Scientist: What are we starting from, and how does it sit on the target?

Colleague: The target is a DUF7832 domain-containing protein from Streptococcus, possibly just one domain of it: MTVENRLLDKADWYFENALTNYLHSYSLQKEELTQKDYREIYRWAVNHIGFFVTWLIQHDAKEMMSPDEETVFQSVKNEQTLGVDYLLDWCDGKLGTMDITKDFQAFVNDYYEHQYMDDYSEFVVYDLYDLPLEFLGSWEDYHQFAPVIDQAYAHYLAGKRFH

Scientist: And the starting design is a 64-residue minibinder: MPSYSYLSEYFPGGEDARRRYRERYDDDDDDDDEPPAQSEFAKLLLLPGLDKDEYRRLFDELRQ

In silico complex, binder last:
């Protein structure tokens, strides 16, 4: 069966919320924002996507769009570059079904769409005492978070479905 | 007109790669897209301006 080509998530869906959160957090007006501020706003908008992309890369579950990505892809795998920055610089802030290797497509189609945002949000709020869409995670934060996805994947392999 | 990404203003590297992503996934009309509503928790991500204690309280209520 051919897997349907579709978008799972994108930065543009969250940008306005991240912008509002950023202005509030720093008591700024939009007219005061610099290019550096907008880069951080985008990072806030996508951290949940970036953590999932990081998990995919670390499990050999992410397809590269082209060989041009090889160096940066390996830098994420070697923990030298955040998955957030790979996602923004190289993936246009998008995660889609064709980005997922065949062995992981069923799990990701089920888990990402139905449960992942809840798991991510609970972790950020309760374990990190932070807020979704106002947060950029370090590699240390990712390593604390990764077991959340690991457990979901293990439960999926044991027969759980998230829809 | 070539595909354009607002990310190009802020992330200057990788533009050819980003264009390929836009071409693969961006065949929708531009409209008032919003994230798919997956759950009540996911909807809370769209509420701007909450402080951490208020957000946590709302999450606690949804978990009931």
């Amino acid at each position: 069966m051919t897997v349907e080509n579709r978008l799972l998530d994108k930065a543009d869906w969250y940008f306005e919320n991240a912008l509002t959160n950023y202005l509030h957090s720093y008591s700024l007006q939009k007219e005061e924002l610099t290019q550096k501020d907008y880069r951080e706003i985008y990072r806030w908008a996508v951290n949940h996507i970036g953590f999932f992309v990081t998990w995919l890369i670390q499990h050999d579950a992410k397809e590269m769009m082209s060989p041009d990505e090889e160096t940066v892809f390996q830098s994420v795998k070697n923990e030298q570059t955040l998955g957030v920055d790979y996602l923004l610089d190289w993936c246009d802030g998008k995660l889609g079904t064709m980005d997922i290797t065949k062995d992981f497509q069923a799990f990701v189609n089920d888990y990402y769409e139905h449960q992942y945002m809840d798991d991510y949000s609970e972790f950020v709020v309760y374990d990190l005492y932070d807020l979704p869409l106002e947060f950029l995670g370090s590699w240390e934060d990712y390593h604390q978070f990764a077991p959340v996805i690991d457990q979901a994947y293990a439960h999926y392999l044991a027969g759980k479905r998230f829809h | 007109m070539p595909s354009y990404s607002y990310l190009s203003e802020y992330f200057p590297g990788g533009e050819d790669a980003r264009r390929r992503y836009r071409e693969r996934y961006d065949d929708d009309d531009d409209d008032d897209d919003e994230p798919p509503a997956q759950s009540e928790f996911a909807k809370l991500l769209l509420l701007p301006g909450l402080d951490k204690d208020e957000y946590r309280r709302l999450f606690d209520e949804l978990r009931q």

Colleague: Every structure and outcome here is a computed prediction, with no laboratory measurement behind it. The binder's first helix lies against target Y38 and Y42. Its second sets Y21 against target M65, W90 and C91, and Y25 against target L7 and M98. After an acidic loop, the third helix runs past target M117 and N17, and the fourth meets target E122, Y126 and L131. Each trial alters the parent, meaning the best design so far.

Scientist: What does E9H+Y21F+P35E+Y55L do?

Colleague: It is predicted to destabilize the complex, so the parent stays. Phenylalanine lacks the hydroxyl that lets binder Y21 hydrogen-bond to target K62, while the replaced P35 and Y55 rest on target W13 and L131. The variant cannot be placed reliably, so its contacts offer no explanation.

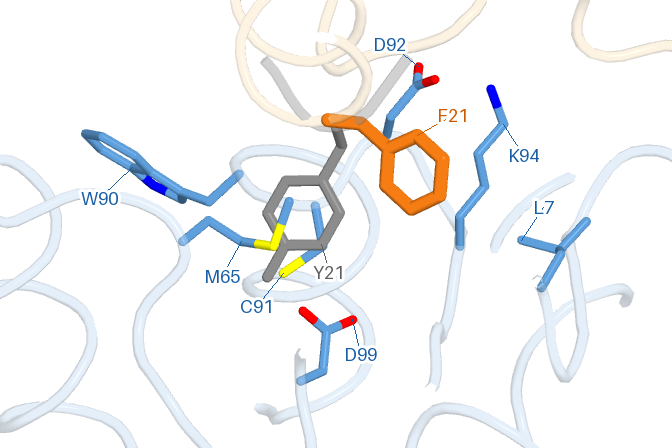
Binder Y21F near target M65, W90, C91 and D99, with the old side chain gray, the new one orange and target residues blue. Only one of the repeated predictions is pictured each time, with dashes for its possible hydrogen bonds; some don't hold up in repeat predictions, and the text doesn't count them.

Scientist: How about Y10W+Q38A?

Colleague: The pair is predicted to be harmless, but without a gain it is not kept. Tryptophan retains the tyrosine's packing on target Q35 and Y38, though not Y42. Binder position 38 hardly engages the target either way.

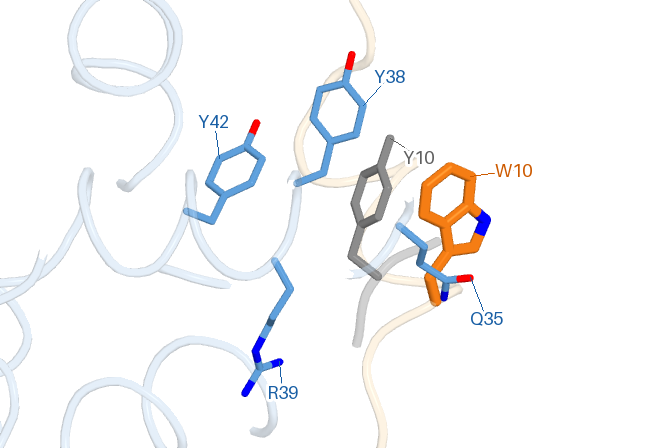
Binder Y10W beside target Q35, Y38, R39 and Y42.

Scientist: And F41Y+K52I?

Colleague: Predicted stability is about the same, and the parent stands. Binder Y41 stays on target D118 and adds E122. I52 trades the lysine's salt bridge with target D130 for packing on Y129, which suggests that the bridge is dispensable.

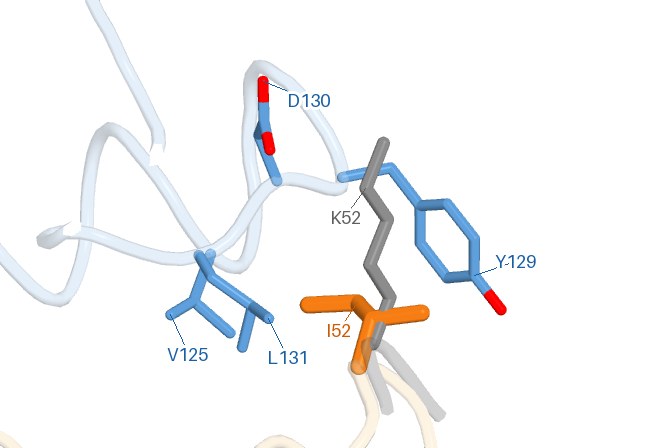
Binder K52I with target V125, Y129, D130 and L131.

Scientist: What comes of S5Y+E9T+R22K+D51Y?

Colleague: The set is predicted to be neutral and is dropped. Target D92 loses its hydrogen bond from binder S5 and its salt bridge with R22. In possible compensation, the backbone of Y5 bonds to target Y42, and Y51 reaches target H24. T9 only grazes target Q35.

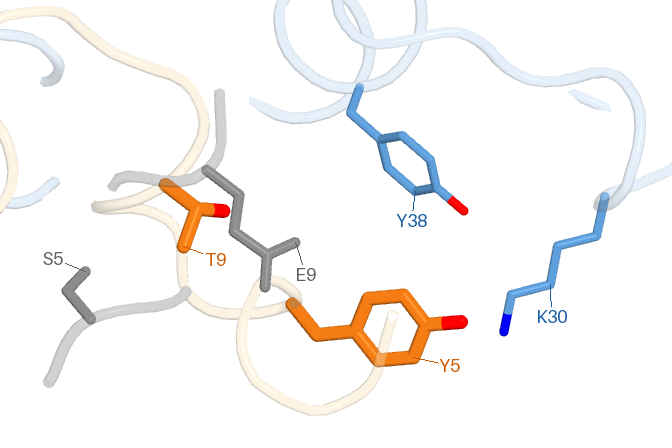
Binder S5Y+E9T with target K30 and Y38, the old binder overlaid on the new pose.

Scientist: What about S39A+A42I?

Colleague: This is predicted to stabilize the complex greatly, and it becomes the parent. Binder A42 touches only target M117, whereas isoleucine reaches Y14, H48, M117 and Y120. A39 gives up the serine's hydrogen bond to target D118 and also settles on Y14. The larger hydrophobic side chain probably fills a largely aromatic pocket that alanine leaves vacant, although neither substitution is tested alone.

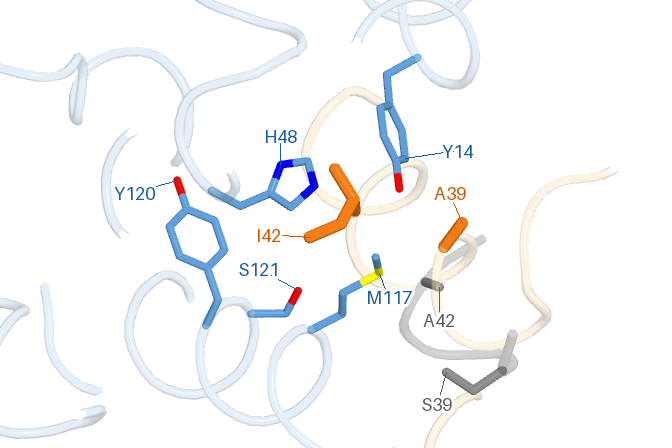
Binder S39A+A42I among target Y14, H48, M117 and Y120, the old binder overlaid on the new pose.

Scientist: From that parent, what does E34R+I42Q+K43R+R63Q give?

Colleague: It is predicted to be very harmful and is discarded. Binder Q42 keeps target Y14 but loses H48, M117 and Y120, plausibly because a polar amide suits that pocket poorly. Q63 also forfeits salt bridges to target D118 and E122, and R43 leaves target N17. A new bond from R34 to the backbone of target W13 apparently cannot compensate.

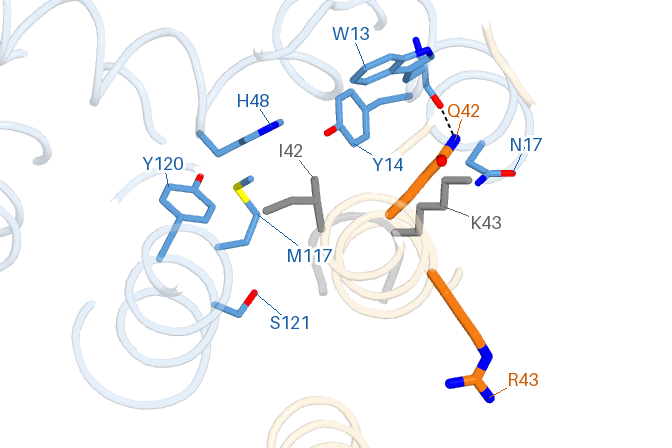
Binder I42Q+K43R with target W13, Y14, N17, H48, M117 and Y120.

Scientist: How does S3L+Y6F+Y21R+K52R fare?

Colleague: It is predicted to destabilize the complex, leaving the parent in place. Binder R21 forms a salt bridge with target D99, but loses the ring's packing on M65 and W90 and brings positive charge close to K62, probably a poor exchange. F6 and R52 also lose hydrogen bonds to the target backbone, while L3 merely brushes target Y42.

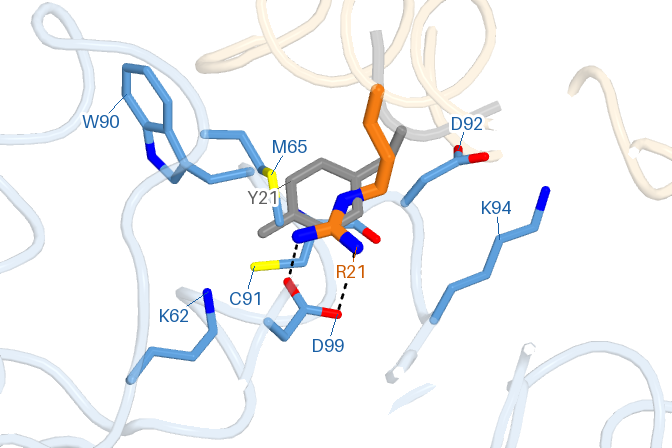
Binder Y21R near target K62, M65, W90, C91 and D99.

Scientist: And E9D+L46I?

Colleague: A large destabilization is predicted, so neither is kept. Binder position 9 scarcely meets target Q35 before or after. I46 holds target N17 and A18 but loses W44, and its neighbors F41 and L45 lose target M117 and P132, respectively. Branching next to the backbone may disturb how the third helix sits.

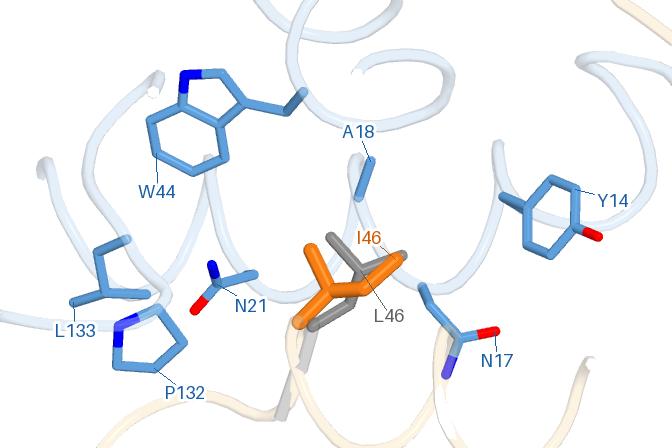
Binder L46I with target N17, A18, N21 and W44.

Scientist: What happens with D51E+F59Y?

Colleague: The pair is predicted to be harmless, with no change of parent. Binder Y59 keeps the phenylalanine's packing and adds a hydrogen bond to target D118, while E51 has no lasting partner. Binder L46 loses target W44 here too, so that contact alone seems unlikely to explain the previous trial.

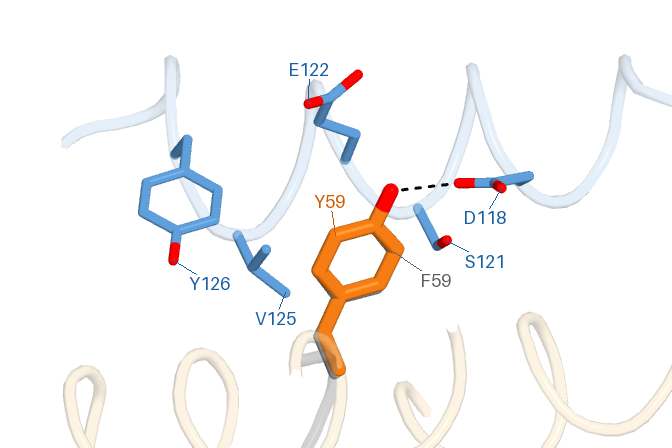
Binder F59Y beside target D118, S121, E122, V125 and Y126.

Scientist: What of R22F+L50K+K52M+R56I?

Colleague: They are predicted to make little difference and are not retained. Binder F22 loses the salt bridge to target D92, and K50 has no stable contact. M52 and I56 give up bonds to the target backbone but both pack on target Y129. These positions appear tolerant.

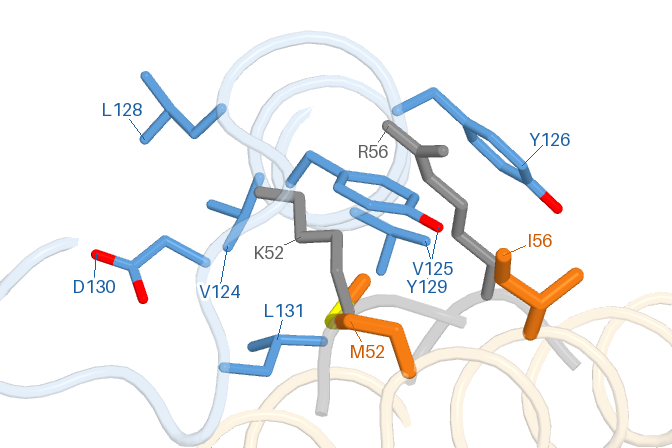
Binder K52M+R56I with target V125, Y126, Y129 and L131.

Scientist: And Y21L+L45M?

Colleague: This one is predicted to be harmful, so the parent remains. Binder L21 touches target C91 and D92, losing M65, W90, D99 and the bond to K62. M45 exchanges target Y120 for V125. Leucine probably cannot span the tyrosine's site, though the methionine may share the blame.

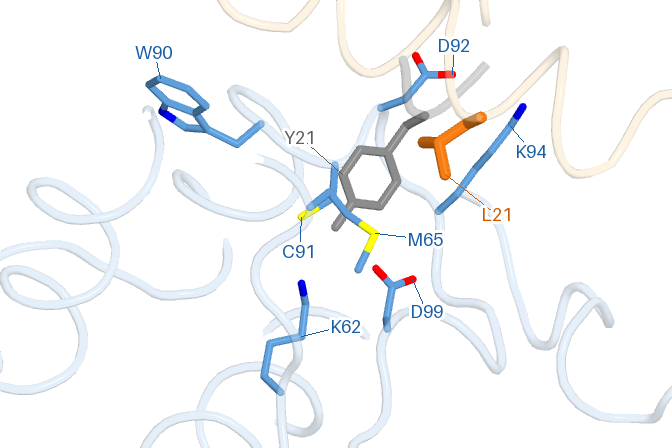
Binder Y21L among target K62, M65, W90, C91 and D92.

Scientist: What does F11Y+D60S change?

Colleague: Predicted stability hardly moves, and the pair is set aside. Either ring at binder position 11 rests on target D89. S60 loses the aspartate's hydrogen bond to target Y126, apparently at little cost.

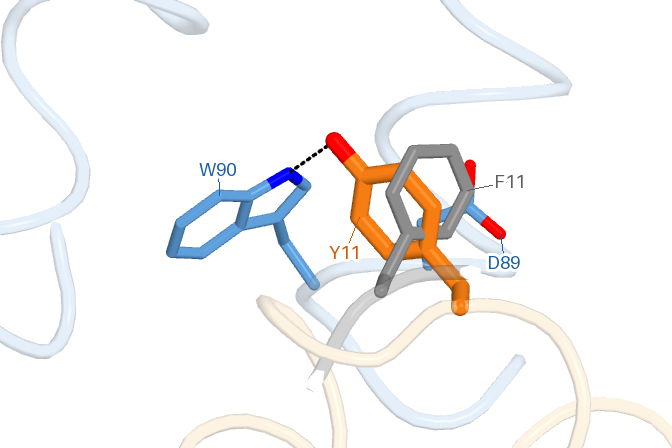
Binder F11Y by target D89 and W90, the old binder overlaid on the new pose.

Scientist: How about R24W+I42F+L46Y+F59H?

Colleague: It is predicted to destabilize the complex severely and is rejected. Binder W24 and F42 keep their predecessors' partners, and Y46 gains bonds to the backbone of target W44 and A45. H59, however, loses the packing on target S121, E122, V125 and Y126. That loss may matter, or the rings at 42 and 46 may be too bulky; the contacts do not settle it.

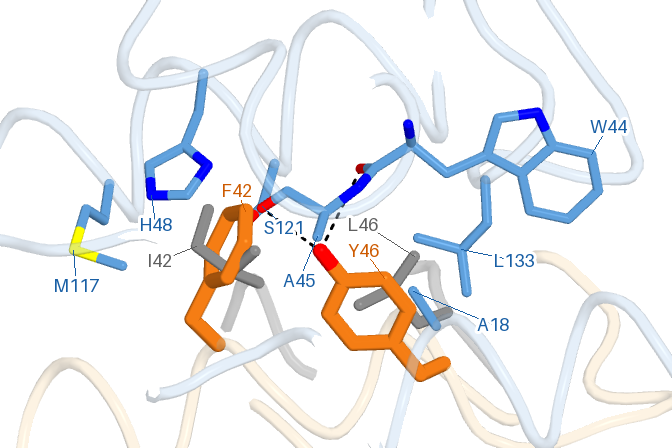
Binder I42F+L46Y with target A18, W44, A45, H48, M117 and L133.

Scientist: And F11V+G14H+D33F+F59K?

Colleague: The combination is predicted to be helpful and becomes the new parent. Binder K59 replaces aromatic packing with salt bridges to target D118 and E122 and a hydrogen bond to S121, a natural match for an acidic patch. H14 packs against and bonds to target D89 and W90, which glycine only skims. V11 moves from target D89 to Y38, R39 and Y42, while position 33 remains peripheral. No single substitution can claim the gain.

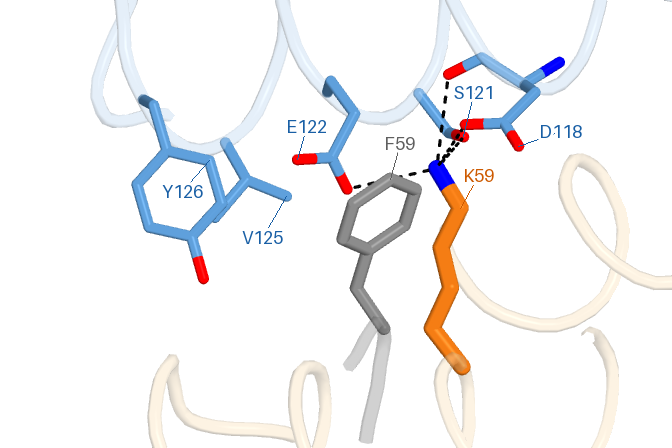
Binder F59K with target D118, S121, E122, V125 and Y126.

Scientist: What follows from L7P+R18K+Y21D+Y25H?

Colleague: The set is predicted to be harmful and goes no further. All four positions lose their hold on the target, and the binder shifts. Proline may disrupt the first helix, and aspartate at 21 may be repelled by target D99, but the causes cannot be separated.

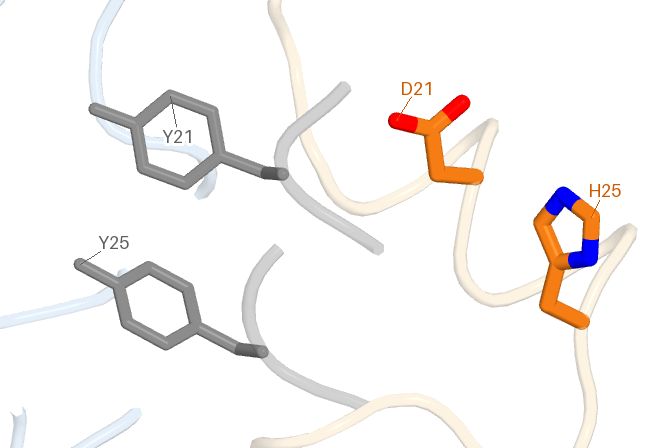
Binder Y21D+Y25H, with the old binder overlaid on the new pose and no target residues drawn.

Scientist: What about R18Y+R24Q?

Colleague: Together they are predicted to destabilize the complex, so the parent is unchanged. The local contacts do not show why: both keep their partners, while Y18 adds target W90 and Q24 another bond to target N5. The cost may lie elsewhere, since binder S5 loses its bond to target D92 and binder L7 comes off target L88.

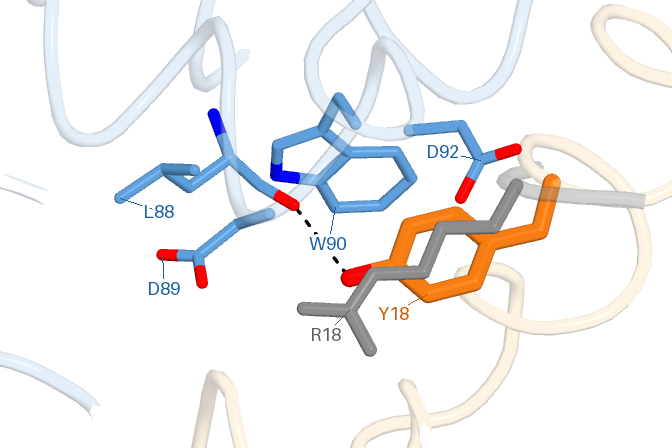
Binder R18Y beside target L88, D89, W90 and D92.

Scientist: And Y25I+L46A+K59F+R63S?

Colleague: It is predicted to be very harmful and is not adopted. Binder I25 retains only target L7 and M98 from the tyrosine's broad network. A46 loses the packing on target N17, A18, W44 and L133. F59 and S63 both give up salt bridges to target D118 and E122. Thinning several patches at once probably explains the size of the effect.

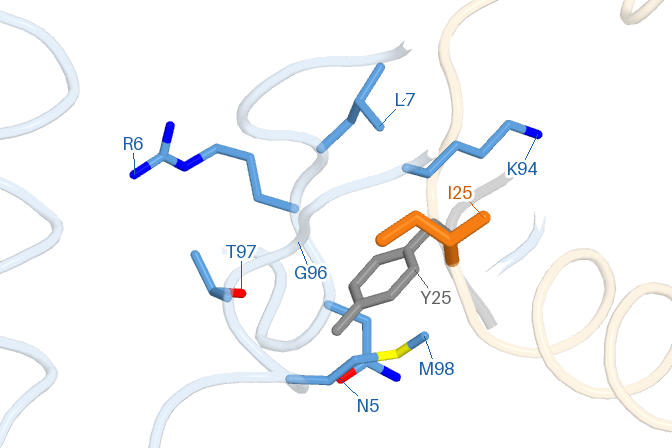
Binder Y25I near target N5, R6, L7, G96 and M98.

Scientist: How does Y25D+D28Y+Y55Q+K59Y do?

Colleague: It is predicted to be harmless, without displacing the parent. Binder D25 swaps the tyrosine's network for a salt bridge to target K94, while Y28 takes over target N5, R6 and L7, possibly compensating. Q55 keeps only target V125. Y59 loses the salt bridges but bonds to target D118 and packs broadly, so lysine seems not to be essential there.

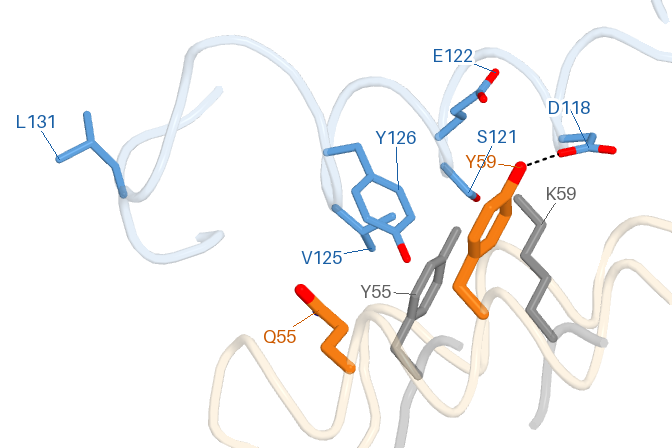
Binder Y55Q+K59Y with target D118, S121, E122, V125 and Y126.

Scientist: What does Y6F+E34P do?

Colleague: It is predicted to destabilize the complex sharply and is discarded. The direct contacts explain little: binder F6 still rests on target D12, and P34 packs on target W13. Nearby, binder P36 loses target W13, and Q38 loses its bonds to the backbone of target H114 and Q115. Proline may redirect the loop entering the third helix, though Y6F could also contribute.

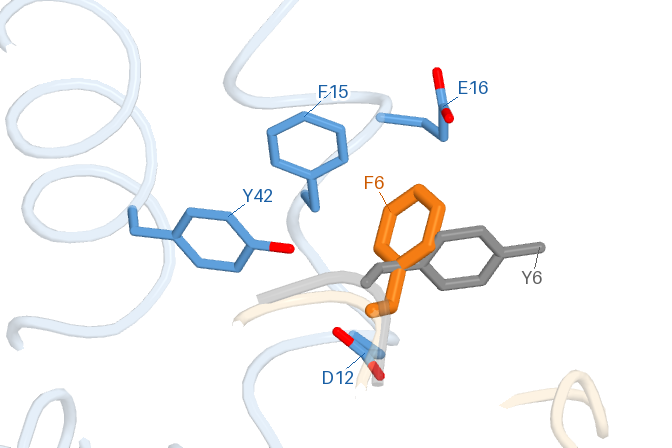
Binder Y6F with target D12, F15, E16 and Y42.

Scientist: Which design is best overall?

Colleague: The one carrying S39A+A42I and then F11V+G14H+D33F+F59K. It has a confidently modelled interface and is predicted to form a far more stable complex than the starting design: MPSYSYLSEYVPGHEDARRRYRERYDDDDDDDFEPPAQAEFIKLLLLPGLDKDEYRRLKDELRQ

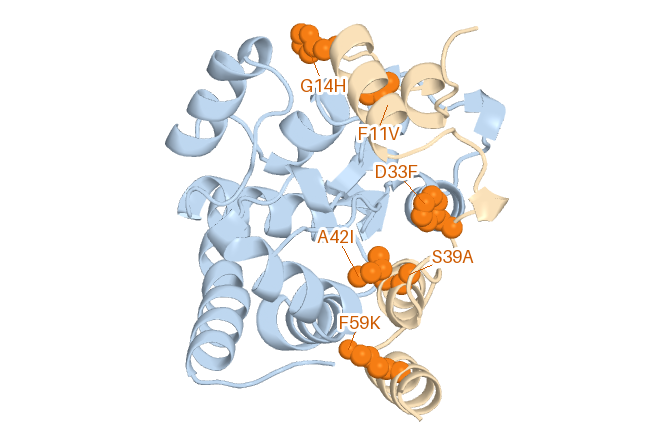
The whole final complex, with the target pale blue, the binder pale orange and side chains that differ from the start as orange spheres.

Scientist: So what does this target want from a binder?

Colleague: Since the substitutions come in groups, each preference is an inference. The predictions favor medium-sized aliphatic side chains on the third helix: isoleucine at 42 against target Y14, H48, M117 and Y120, alanine beside it at 39, and leucine at 46 against target N17 and A18. They favor tyrosine at 21, offering a ring to target M65 and W90 and a hydroxyl to K62. Target N5, R6 and L7 seem to want a tyrosine too, from binder position 25 or perhaps 28.

Near target D118 and E122, the predictions favor arginine at 63, with lysine or possibly tyrosine at 59. Binder V11 and H14 fit alongside these choices, and positions 22, 51 and 52 look permissive. The predictions argue against replacing binder Y21 or L46, putting a polar or bulky residue at 42, and combining Y6F with proline at 34, even where a substitution looks conservative or adds contacts.